The starting design is a 71-residue minibinder with three helices and an acidic tail, set against the small subunit of an archaeal 3-isopropylmalate dehydratase. Every structure and binding effect here is computed, and nothing has been measured.

Target: MISGKVWKYGDHVNTDLIIPGRYLDNYDPKHLAAHAMEDLDPLFAKGVQMGDIILAGRNFGCGSSREQAPIALRSAGVSAVIAGSVARIFFRNAINVGLPVIICPEAGRILNNGDIAELDLGTGTLRNQCRGGEVHFAPLPSFLMDVLGSGGLVPYMRRRLDPSSR

Starting binder: EEEFSPKEVAKLFKYFGDFDAFREFIKKFKSKNKKAVREVIRIVIELEDYINKQMNIDDDDDDDEEEEEEQ

Computed backbone of the complex, before any changes:
């Protein structure tokens, strides 16, 4: 169960808007988090709290491949990204770093900026805690829940391949 | 003898996203536990299939989505 405040944005939030190219030379997660969304919403990095959720429209994460983009969001405390659609490369990079990405075109109908959303990845349920309303998305399969819960693909593989973890 | 096709190796490389991490994985586990390495490949294939279903794609034409210049 994920619960947090919604940061609502529009269509075509590209990777440069998520983390500007001028910050890519420093991979420190705290540095990336401090500048997340800076060119789209200068209030995001200082206002975001652990557990908060990004809600966006079509083609979230379009543009150049940037592993730093999902790292910046996750390091800022974002617990999930919900979008009408996402770029394939962003989707893959987010899974690799343990950031859940949910395709749910109907989410914007029940959630406004600042609302508290509740998100159940296993049942595919999204609720507005403040005003009510519920929509559904494709539930995440259990293997993906395990990958995300491990913090990404590499930590997940280390856990499965390490004999001492049994 | 190697049991992984070039296509399977390419999928693994894509998902690691980092040549050093990929190289460490291959060195550490290839000679130790072939069953565990096959399981990892299966998981990567399942992830790719999941992504394709979420993109509503049974075709392969979305590689040209990059539109933004890097700074």
């Amino acid at each position: 169960m994920i619960s947090g405040k919604v940061w609502k944005y529009g269509d075509h939030v590209n990777t440069d808007l998520i983390i500007p190219g001028r910050y890519l030379d420093n991979y420190d997660p705290k540095h990336l988090a401090a500048h997340a969304m800076e060119d789209l919403d200068p209030l995001f990095a200082k206002g975001v709290q652990m557990g908060d959720i990004i809600l966006a429209g079509r083609n979230f994460g379009c543009g150049s491949s940037r592993e730093q983009a999902p790292i910046a969001l996750r390091s800022a405390g974002v617990s999930a990204v919900i979008a009408g659609s996402v770029a394939r490369i962003f989707f893959r990079n987010a899974i690799n770093v343990g950031l859940p990405v949910i395709i749910c075109p109907e989410a914007g109908r029940i959630l406004n900026n600042g609302d508290i959303a509740e998100l159940d990845l296993g049942t595919g349920t999204l609720r507005n805690q403040c005003r009510g309303g519920e929509v559904h998305f494709a539930p995440l399969p259990s293997f993906l829940m395990d990958v995300l819960g491990s913090g990404g693909l590499v930590p997940y593989m280390r856990r499965r391949l390490d004999p001492s973890s049994r | 003898e190697e049991e992984f096709s070039p296509k399977e190796v390419a999928k693994l490389f894509k998902y690691f996203g980092d040549f050093d991490a990929f190289r460490e994985f291959i060195k550490k586990f290839k000679s130790k536990n072939k069953k565990a390495v096959r399981e990892v490949i299966r998981i990567v294939i399942e992830l790719e299939d999941y992504i394709n279903k979420q993109m509503n794609i049974d075709d392969d034409d979305d590689d040209d989505e990059e539109e933004e210049e890097e700074q």

The binder's third helix lies across a largely hydrophobic surface that includes target Phe91, Ile95, Phe143, Leu153 and Met157, with salt bridges to target Arg88, Arg92 and Arg160. Its first helix contributes Tyr15 and Phe16, and its second reaches target Leu161. Each mutant is made from, and compared with, the best design so far, called the reference.

Binder Ala36 rests on target Leu161, and binder Met55 on target Val86, Arg88 and Phe91. Does A36L with M55G help or hurt?

Result: Neither, by prediction. Leu36 keeps the same partner, Gly55 only grazes target Ile103, and the binder shifts, bringing its Phe4 and Phe13 onto the target. That new packing may offset the lost methionine.

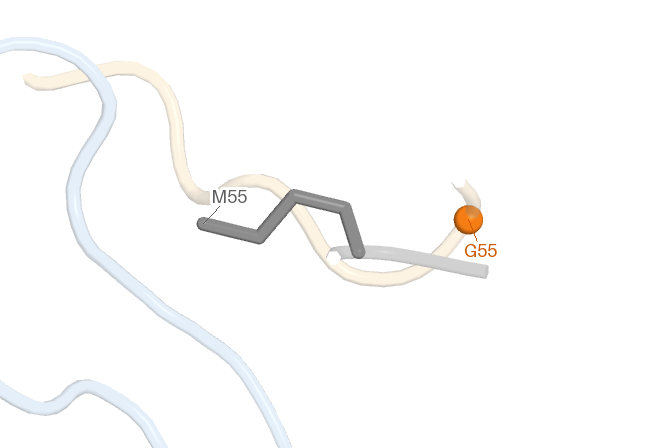
M55G, with the old binder overlaid on the new pose and no target residue near enough to draw; close-ups show old side chains in gray, new ones in orange and target residues in blue. Dashes in these pictures mark polar contacts in a single prediction; the description keeps to bonds found in a majority of the models.

Binder Phe25 touches target Leu161, while binder Tyr50 covers target Phe91, Pro141 and Leu144. What is the consequence of F25L with Y50L?

Result: Predicted binding is essentially unaltered. In a shifted pose, Leu25 finds target Met157, and Leu50 meets target Pro141 and Phe143. Leucine seems a passable substitute for a ring on these greasy patches.

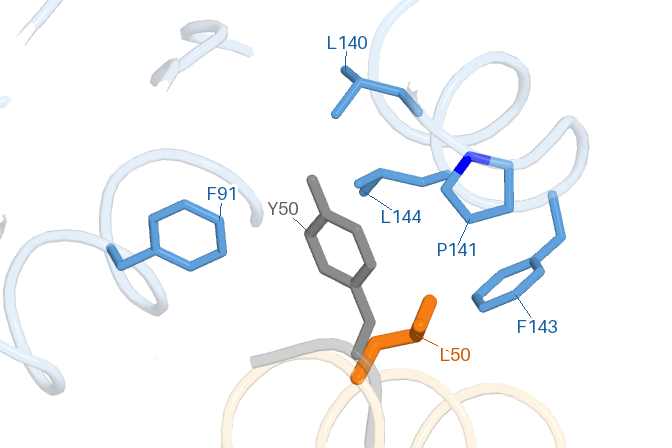
Y50L with target Phe91, Leu140, Pro141, Phe143 and Leu144.

Binder Glu39 forms a salt bridge with target Arg160, and binder Glu69 brushes target Ser64. Is binding worse or better with E39R and E69S?

Result: Neither; the modelled binding is about the same. The pose moves, Ser69 has no lasting partner, and Arg39 puts a positive charge beside target Arg160. The salt bridge apparently counts for little, perhaps because water competes for both charges.

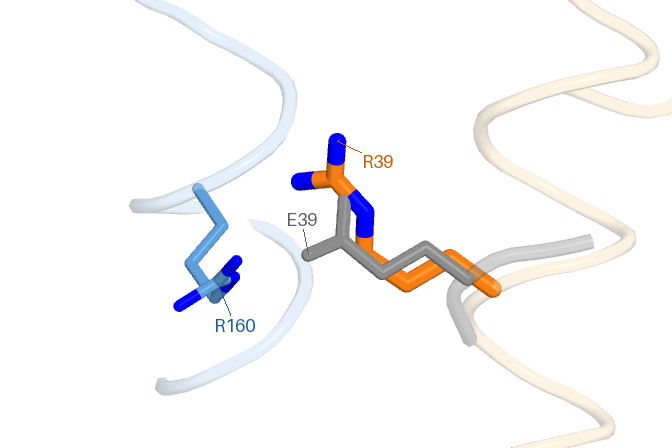
E39R with target Arg160.

Binder Phe29 leans on target Leu161, and the tail's Glu66 on target Ser64 and Ile89. Will the target be bound less tightly after F29V and E66Q?

Result: No, about equally tightly, as computed. Neither new residue keeps a steady hold on the target, which suggests that the old contacts were dispensable.

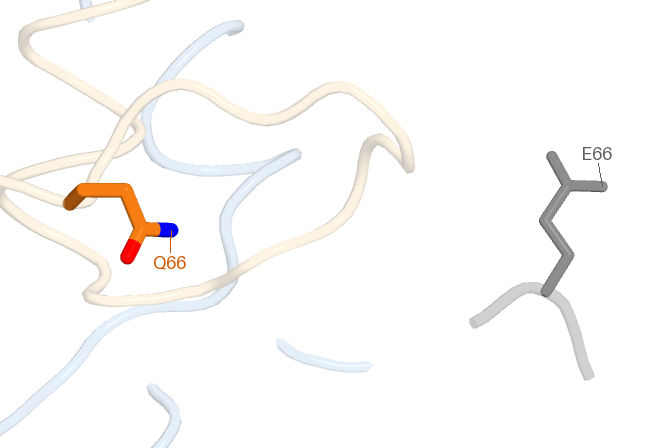
E66Q, with the old binder overlaid on the new pose and no target residue near enough to draw.

Binder Phe29 shares target Leu161 with binder Val40, which also touches target Met157. What do F29L and V40A do to affinity?

Result: They raise predicted affinity, and this mutant becomes the reference. Leu29 and Ala40 both sit on target Met157. As the pose shifts, binder Tyr15 gains hydrogen bonds to target Arg92 and Asn96, and binder Phe25 reaches target Leu153, although binder Glu48 loses its salt bridge to Arg92. The smaller pair may let the helices settle better, but we cannot credit either mutation alone.

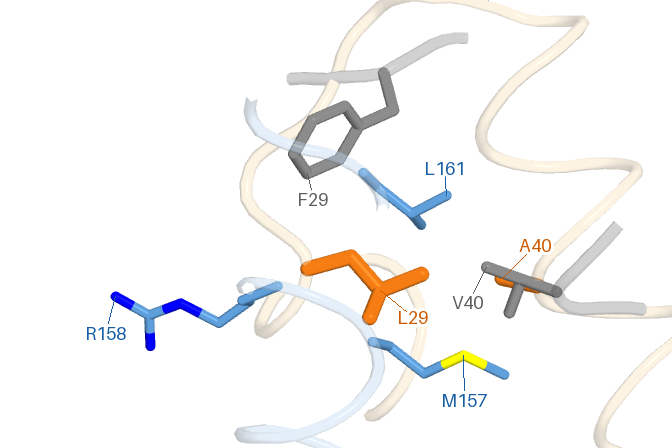
V40A and F29L with target Met157, Arg158 and Leu161.

Binder Ala40 now lies on target Met157, while the tail's Asp63 and Glu67 have no steady partners. After A40V, D63L and E67K, does the binder bind more or less avidly?

Result: Less avidly, the prediction suggests. Val40 still touches Met157, but the pose moves, binder Phe25 leaves target Leu153 and Val154, and binder Tyr15 loses its backbone hydrogen bond with target Arg92. Extra bulk at position 40 is a plausible cause, though the tail mutations may contribute without touching the target.

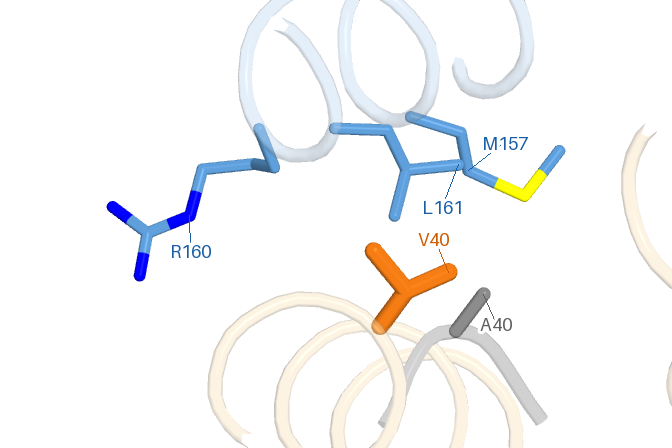
A40V with target Met157, Arg160 and Leu161.

Binder Lys28 lies against target Val154, and binder Asn33 makes no lasting contact. Does K28L with N33P help or hurt?

Result: Neither, in the model. Leu28 moves to target Arg158, and Pro33 stays clear. Binder Phe25 and Leu29 lose packing while binder Phe16 gains target Leu153, so the shift looks like an even trade.

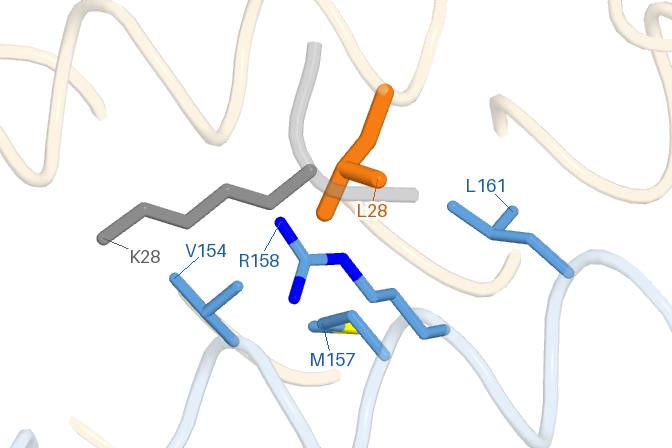
K28L, with the old binder overlaid on the new pose, beside target Val154, Met157, Arg158 and Leu161.

Binder Glu46 sits on target Phe143, and binder Gln54 on target Phe91. What follows from E46R with Q54M?

Result: Enhanced binding is predicted, and both mutations enter the reference. Arg46 stays on Phe143, while Met54 keeps Phe91 and adds target Ala138. Methionine probably suits this nonpolar corner better than an amide does, and arginine can lie flat on an aromatic ring, so either could be responsible.

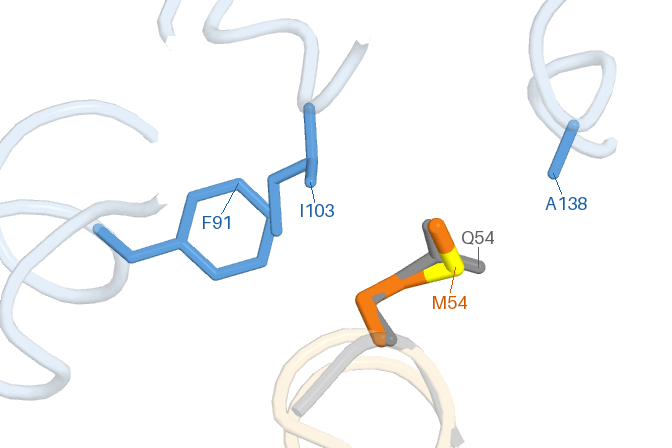
Q54M with target Phe91, Ile103 and Ala138.

Binder Ala21 and Asn56 have no steady partners, and binder Lys28 still touches target Val154. Is binding worse or better with A21V, K28L and N56G?

Result: Worse, by prediction. Val21 reaches target Asn96, Leu28 meets target Met157 and Leu161, and Gly56 remains free. Binder Phe25 and Leu29 lose packing, and binder Asp20 comes near the like-charged target Glu67. Since the earlier K28L mutant lost similar packing at no clear cost, the other mutations may matter here.

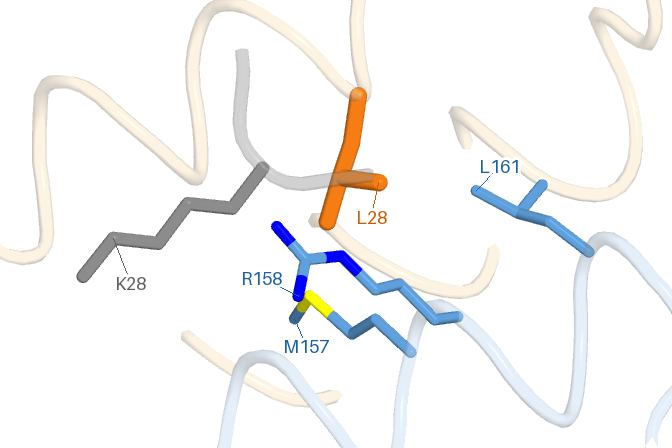
K28L, with the old binder overlaid on the new pose, beside target Met157, Arg158 and Leu161.

Binder Tyr15 hydrogen-bonds to target Arg92 and Asn96 and rests on target Leu153. Binder Ala21 is free, and binder Ala36 touches target Leu161. Will the target be bound less tightly after Y15R, A21V and A36G?

Result: Yes, less tightly, as modelled. Arg15 lacks the tyrosine's hydrogen bonds and brings its positive charge up to target Arg92. In the shifted pose, Val21 meets target Val154 and Gly36 scarcely reaches Leu161. Losing the tyrosine is a likely cause, though glycine may also loosen the third helix.

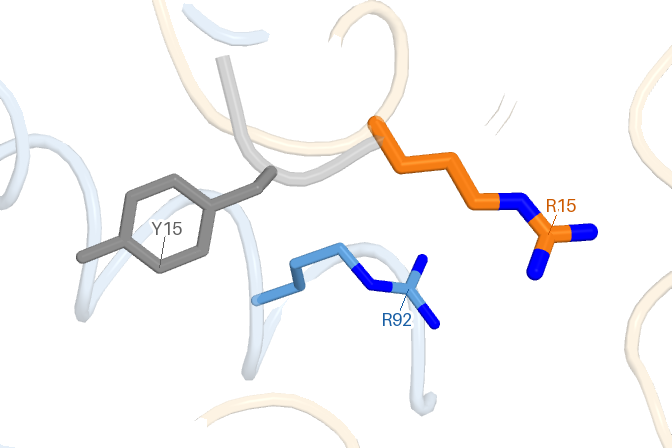
Y15R, with the old binder overlaid on the new pose, beside target Arg92.

Binder Tyr15 holds target Arg92, Asn96 and Leu153, binder Leu29 touches target Met157, and binder Arg46 touches target Phe143. What do Y15I, L29F and R46K do to affinity?

Result: They sharply lower predicted affinity. Phe29 and Lys46 keep their partners, but Ile15 has no steady contact, and binder Phe25 leaves target Val154. Isoleucine offers neither the reach nor the hydroxyl of tyrosine, which may explain the fall, although the larger residue at 29 could share the blame.

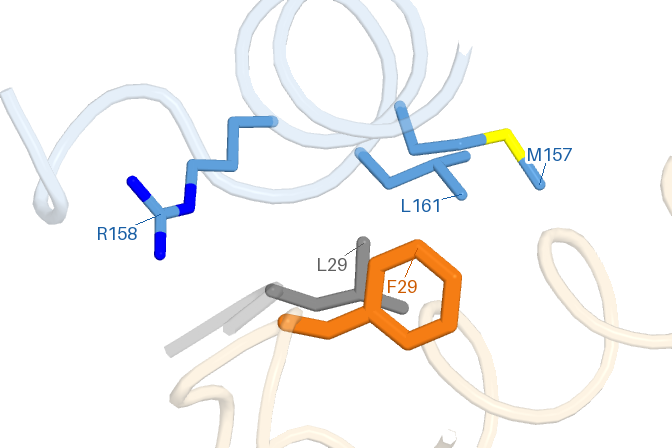
L29F with target Met157, Arg158 and Leu161.

Binder Lys14 lies against target Arg88, binder Ile43 against target Tyr156 and Met157, and binder Arg46 against target Phe143. After K14R, I43L and R46K, does the binder bind more or less avidly?

Result: Apparently neither; computed binding looks unchanged. Arg14 and Lys46 preserve their predecessors' charges and partners. Leu43 spreads onto target Phe143, Val147 and Leu153 as well, so touching more residues need not improve a prediction.

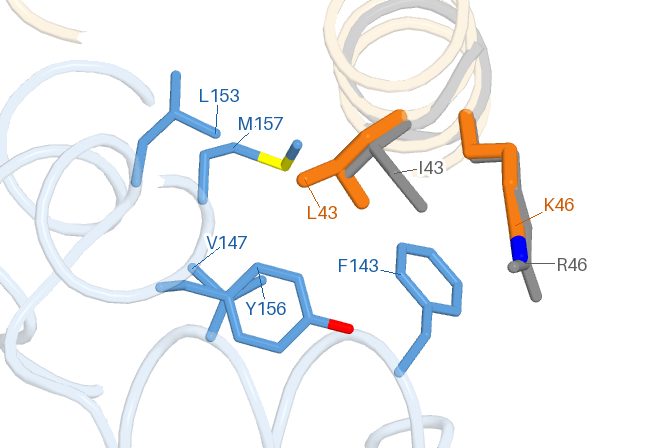
I43L and R46K with target Phe143, Val147, Leu153, Tyr156 and Met157.

Binder Leu47 contacts target Ile95, Phe143 and Leu153. Binder Tyr50 covers target Phe91, Pro141 and Leu144, and binder Ile51 sits among target Arg88, Phe91, Arg92 and Ile95. Do L47G, Y50K and I51V help or hurt?

Result: They hurt predicted binding badly. The binder can no longer be placed reliably, so new contacts cannot be read. Removing one side chain, charging another and shortening a third probably dismantles the hydrophobic centre of the interface.

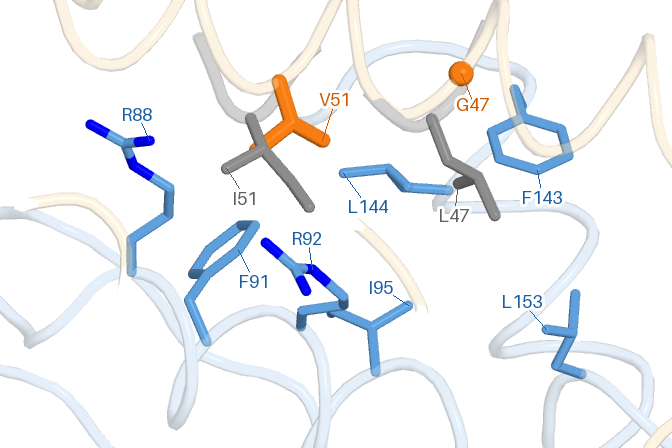
I51V and L47G with target Arg88, Phe91, Arg92, Ile95, Phe143, Leu144 and Leu153.

Binder Asp18 and Asp58 sit in loops without steady partners, while binder Met55 touches target Val86, Arg88 and Phe91. What is the consequence of D18S, M55L and D58S?

Result: Predicted binding is enhanced, making this the reference. Leu55 keeps Arg88 and Phe91, the serines stay free, and binder Lys28 gains a backbone hydrogen bond with target Arg158. Leucine's helix preference or the reduced negative charge might help; the contacts do not settle it.

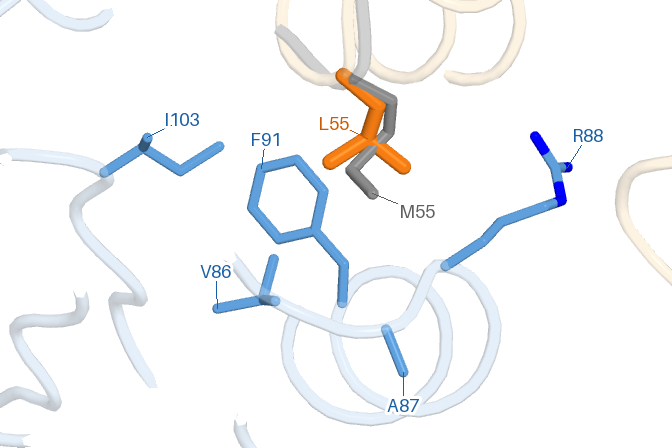
M55L with target Val86, Ala87, Arg88, Phe91 and Ile103.

Binder Lys28 now both touches target Val154 and bonds to target Arg158, while binder Lys32 is free. Is binding worse or better with K28L and K32H?

Result: Much worse, the model predicts. Leu28 keeps Val154 but loses the hydrogen bond, binder Lys30 leaves Arg158, and His32 finds no partner. K28L may cost more now that there is a bond to lose, but we cannot rule out K32H.

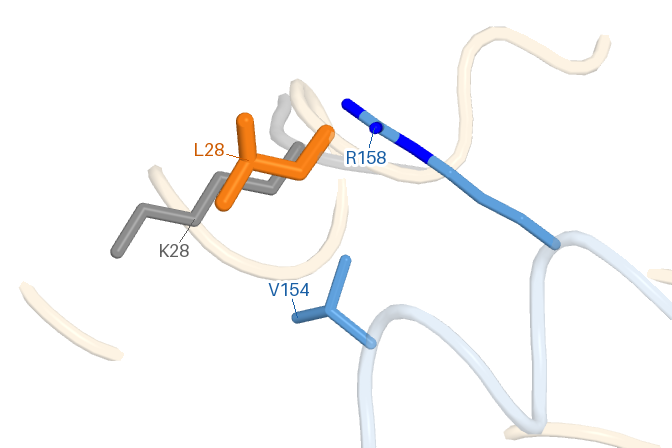
K28L with target Val154 and Arg158.

Binder Ile43 still rests on target Tyr156 and Met157, and binder Arg46 on target Phe143. Will the target be bound less tightly after I43L and R46K?

Result: No, about equally tightly, by prediction. Leu43 again adds target Phe143, Val147 and Leu153, and Lys46 stays on Phe143. Both positions seem to accept a close chemical relative.

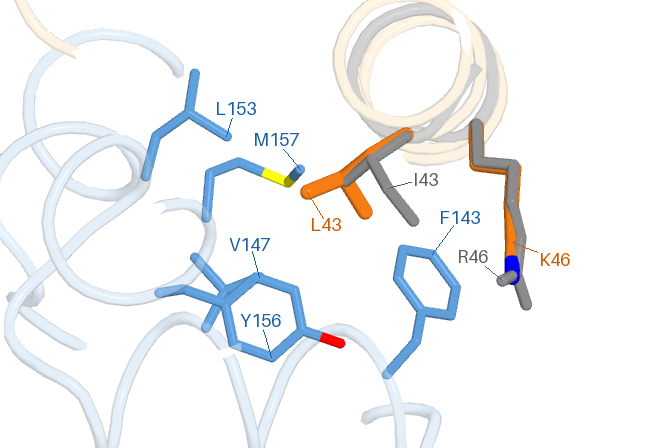
I43L and R46K with target Phe143, Val147, Leu153, Tyr156 and Met157.

Binder Asp20 has no lasting contact, and binder Arg46 lies on target Phe143. What do D20T and R46K do to affinity?

Result: They raise predicted affinity, and both are carried forward. Thr20 stays free and Lys46 keeps Phe143. Binder Val37 gains target Leu161, and binder Ile41 gains target Met157 as binder Ile43 trades it for Phe143. Because R46K brought no gain alongside I43L, an indirect effect of D20T is plausible but unproven.

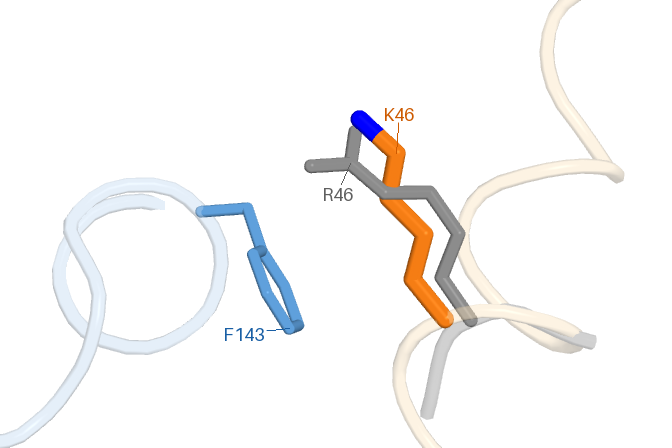
R46K with target Phe143.

Binder Gly17 grazes target Arg92, while binder Glu24 and Lys32 have no steady partners. After G17A, E24Q and K32H, does the binder bind more or less avidly?

Result: Less avidly, it seems from the prediction. The mutated positions engage the target no more than before, but packing is reshuffled, with binder Phe16, Val37 and Ala40 losing contacts while others gain them. Alanine may strain a loop that suits glycine, and K32H also appeared in an earlier losing mutant. The contacts single out no cause.

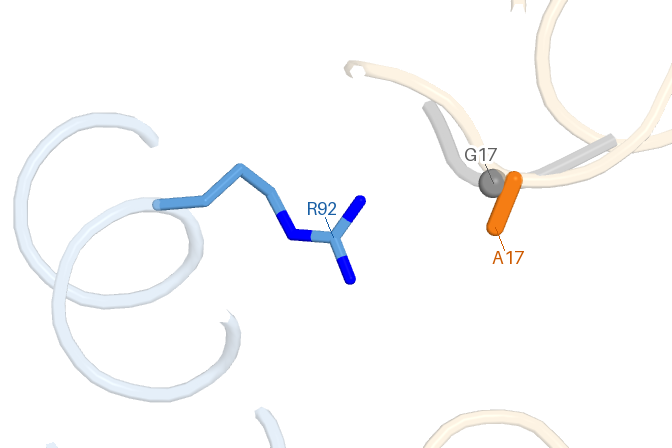
G17A with target Arg92.

The best design overall therefore carries D18S, D20T, F29L, V40A, E46K, Q54M, M55L and D58S. Its predicted binding is far better than that of the starting design, and its interface is modelled with confidence.

Final binder: EEEFSPKEVAKLFKYFGSFTAFREFIKKLKSKNKKAVREAIRIVIKLEDYINKMLNISDDDDDDEEEEEEQ

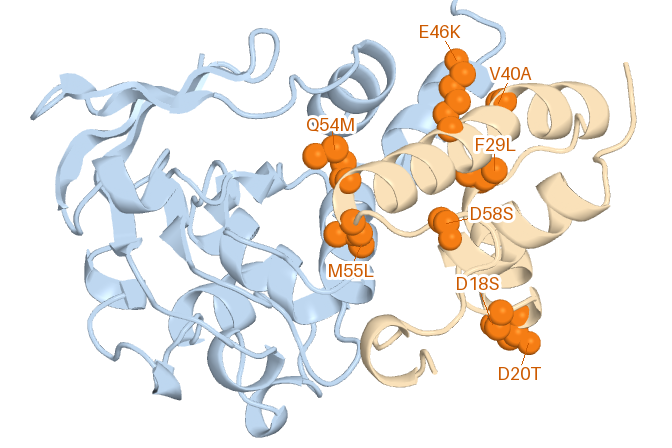
The whole final complex, with the target in pale blue, the binder in pale orange and side chains that differ from the start as orange spheres.

What does this target want? The predictions favor a continuous hydrophobic face on the binder's third helix, with Leu47, Tyr50 and Ile51 covering target Phe91, Ile95, Phe143 and Leu144, flanked by Met54 and Leu55. Leucine appears acceptable at binder positions 43 and 50, as does either long, basic side chain at 46. Near target Met157, they favor leucine at 29 paired with alanine at 40.

They also favor keeping binder Tyr15, which combines packing with hydrogen bonds to target Arg92 and Asn96, and binder Lys28, beside target Val154 and Arg158. Binder Glu48 and Asn52 supply polar partners for target Arg88, whereas the salt bridge to target Arg160 and the tail contacts look dispensable.

The predictions argue against stripping or charging the hydrophobic centre, replacing Tyr15 with arginine or isoleucine, restoring bulk at 29 or 40, and placing histidine at 32. Each of these changes came with other mutations, so their individual effects remain inferences.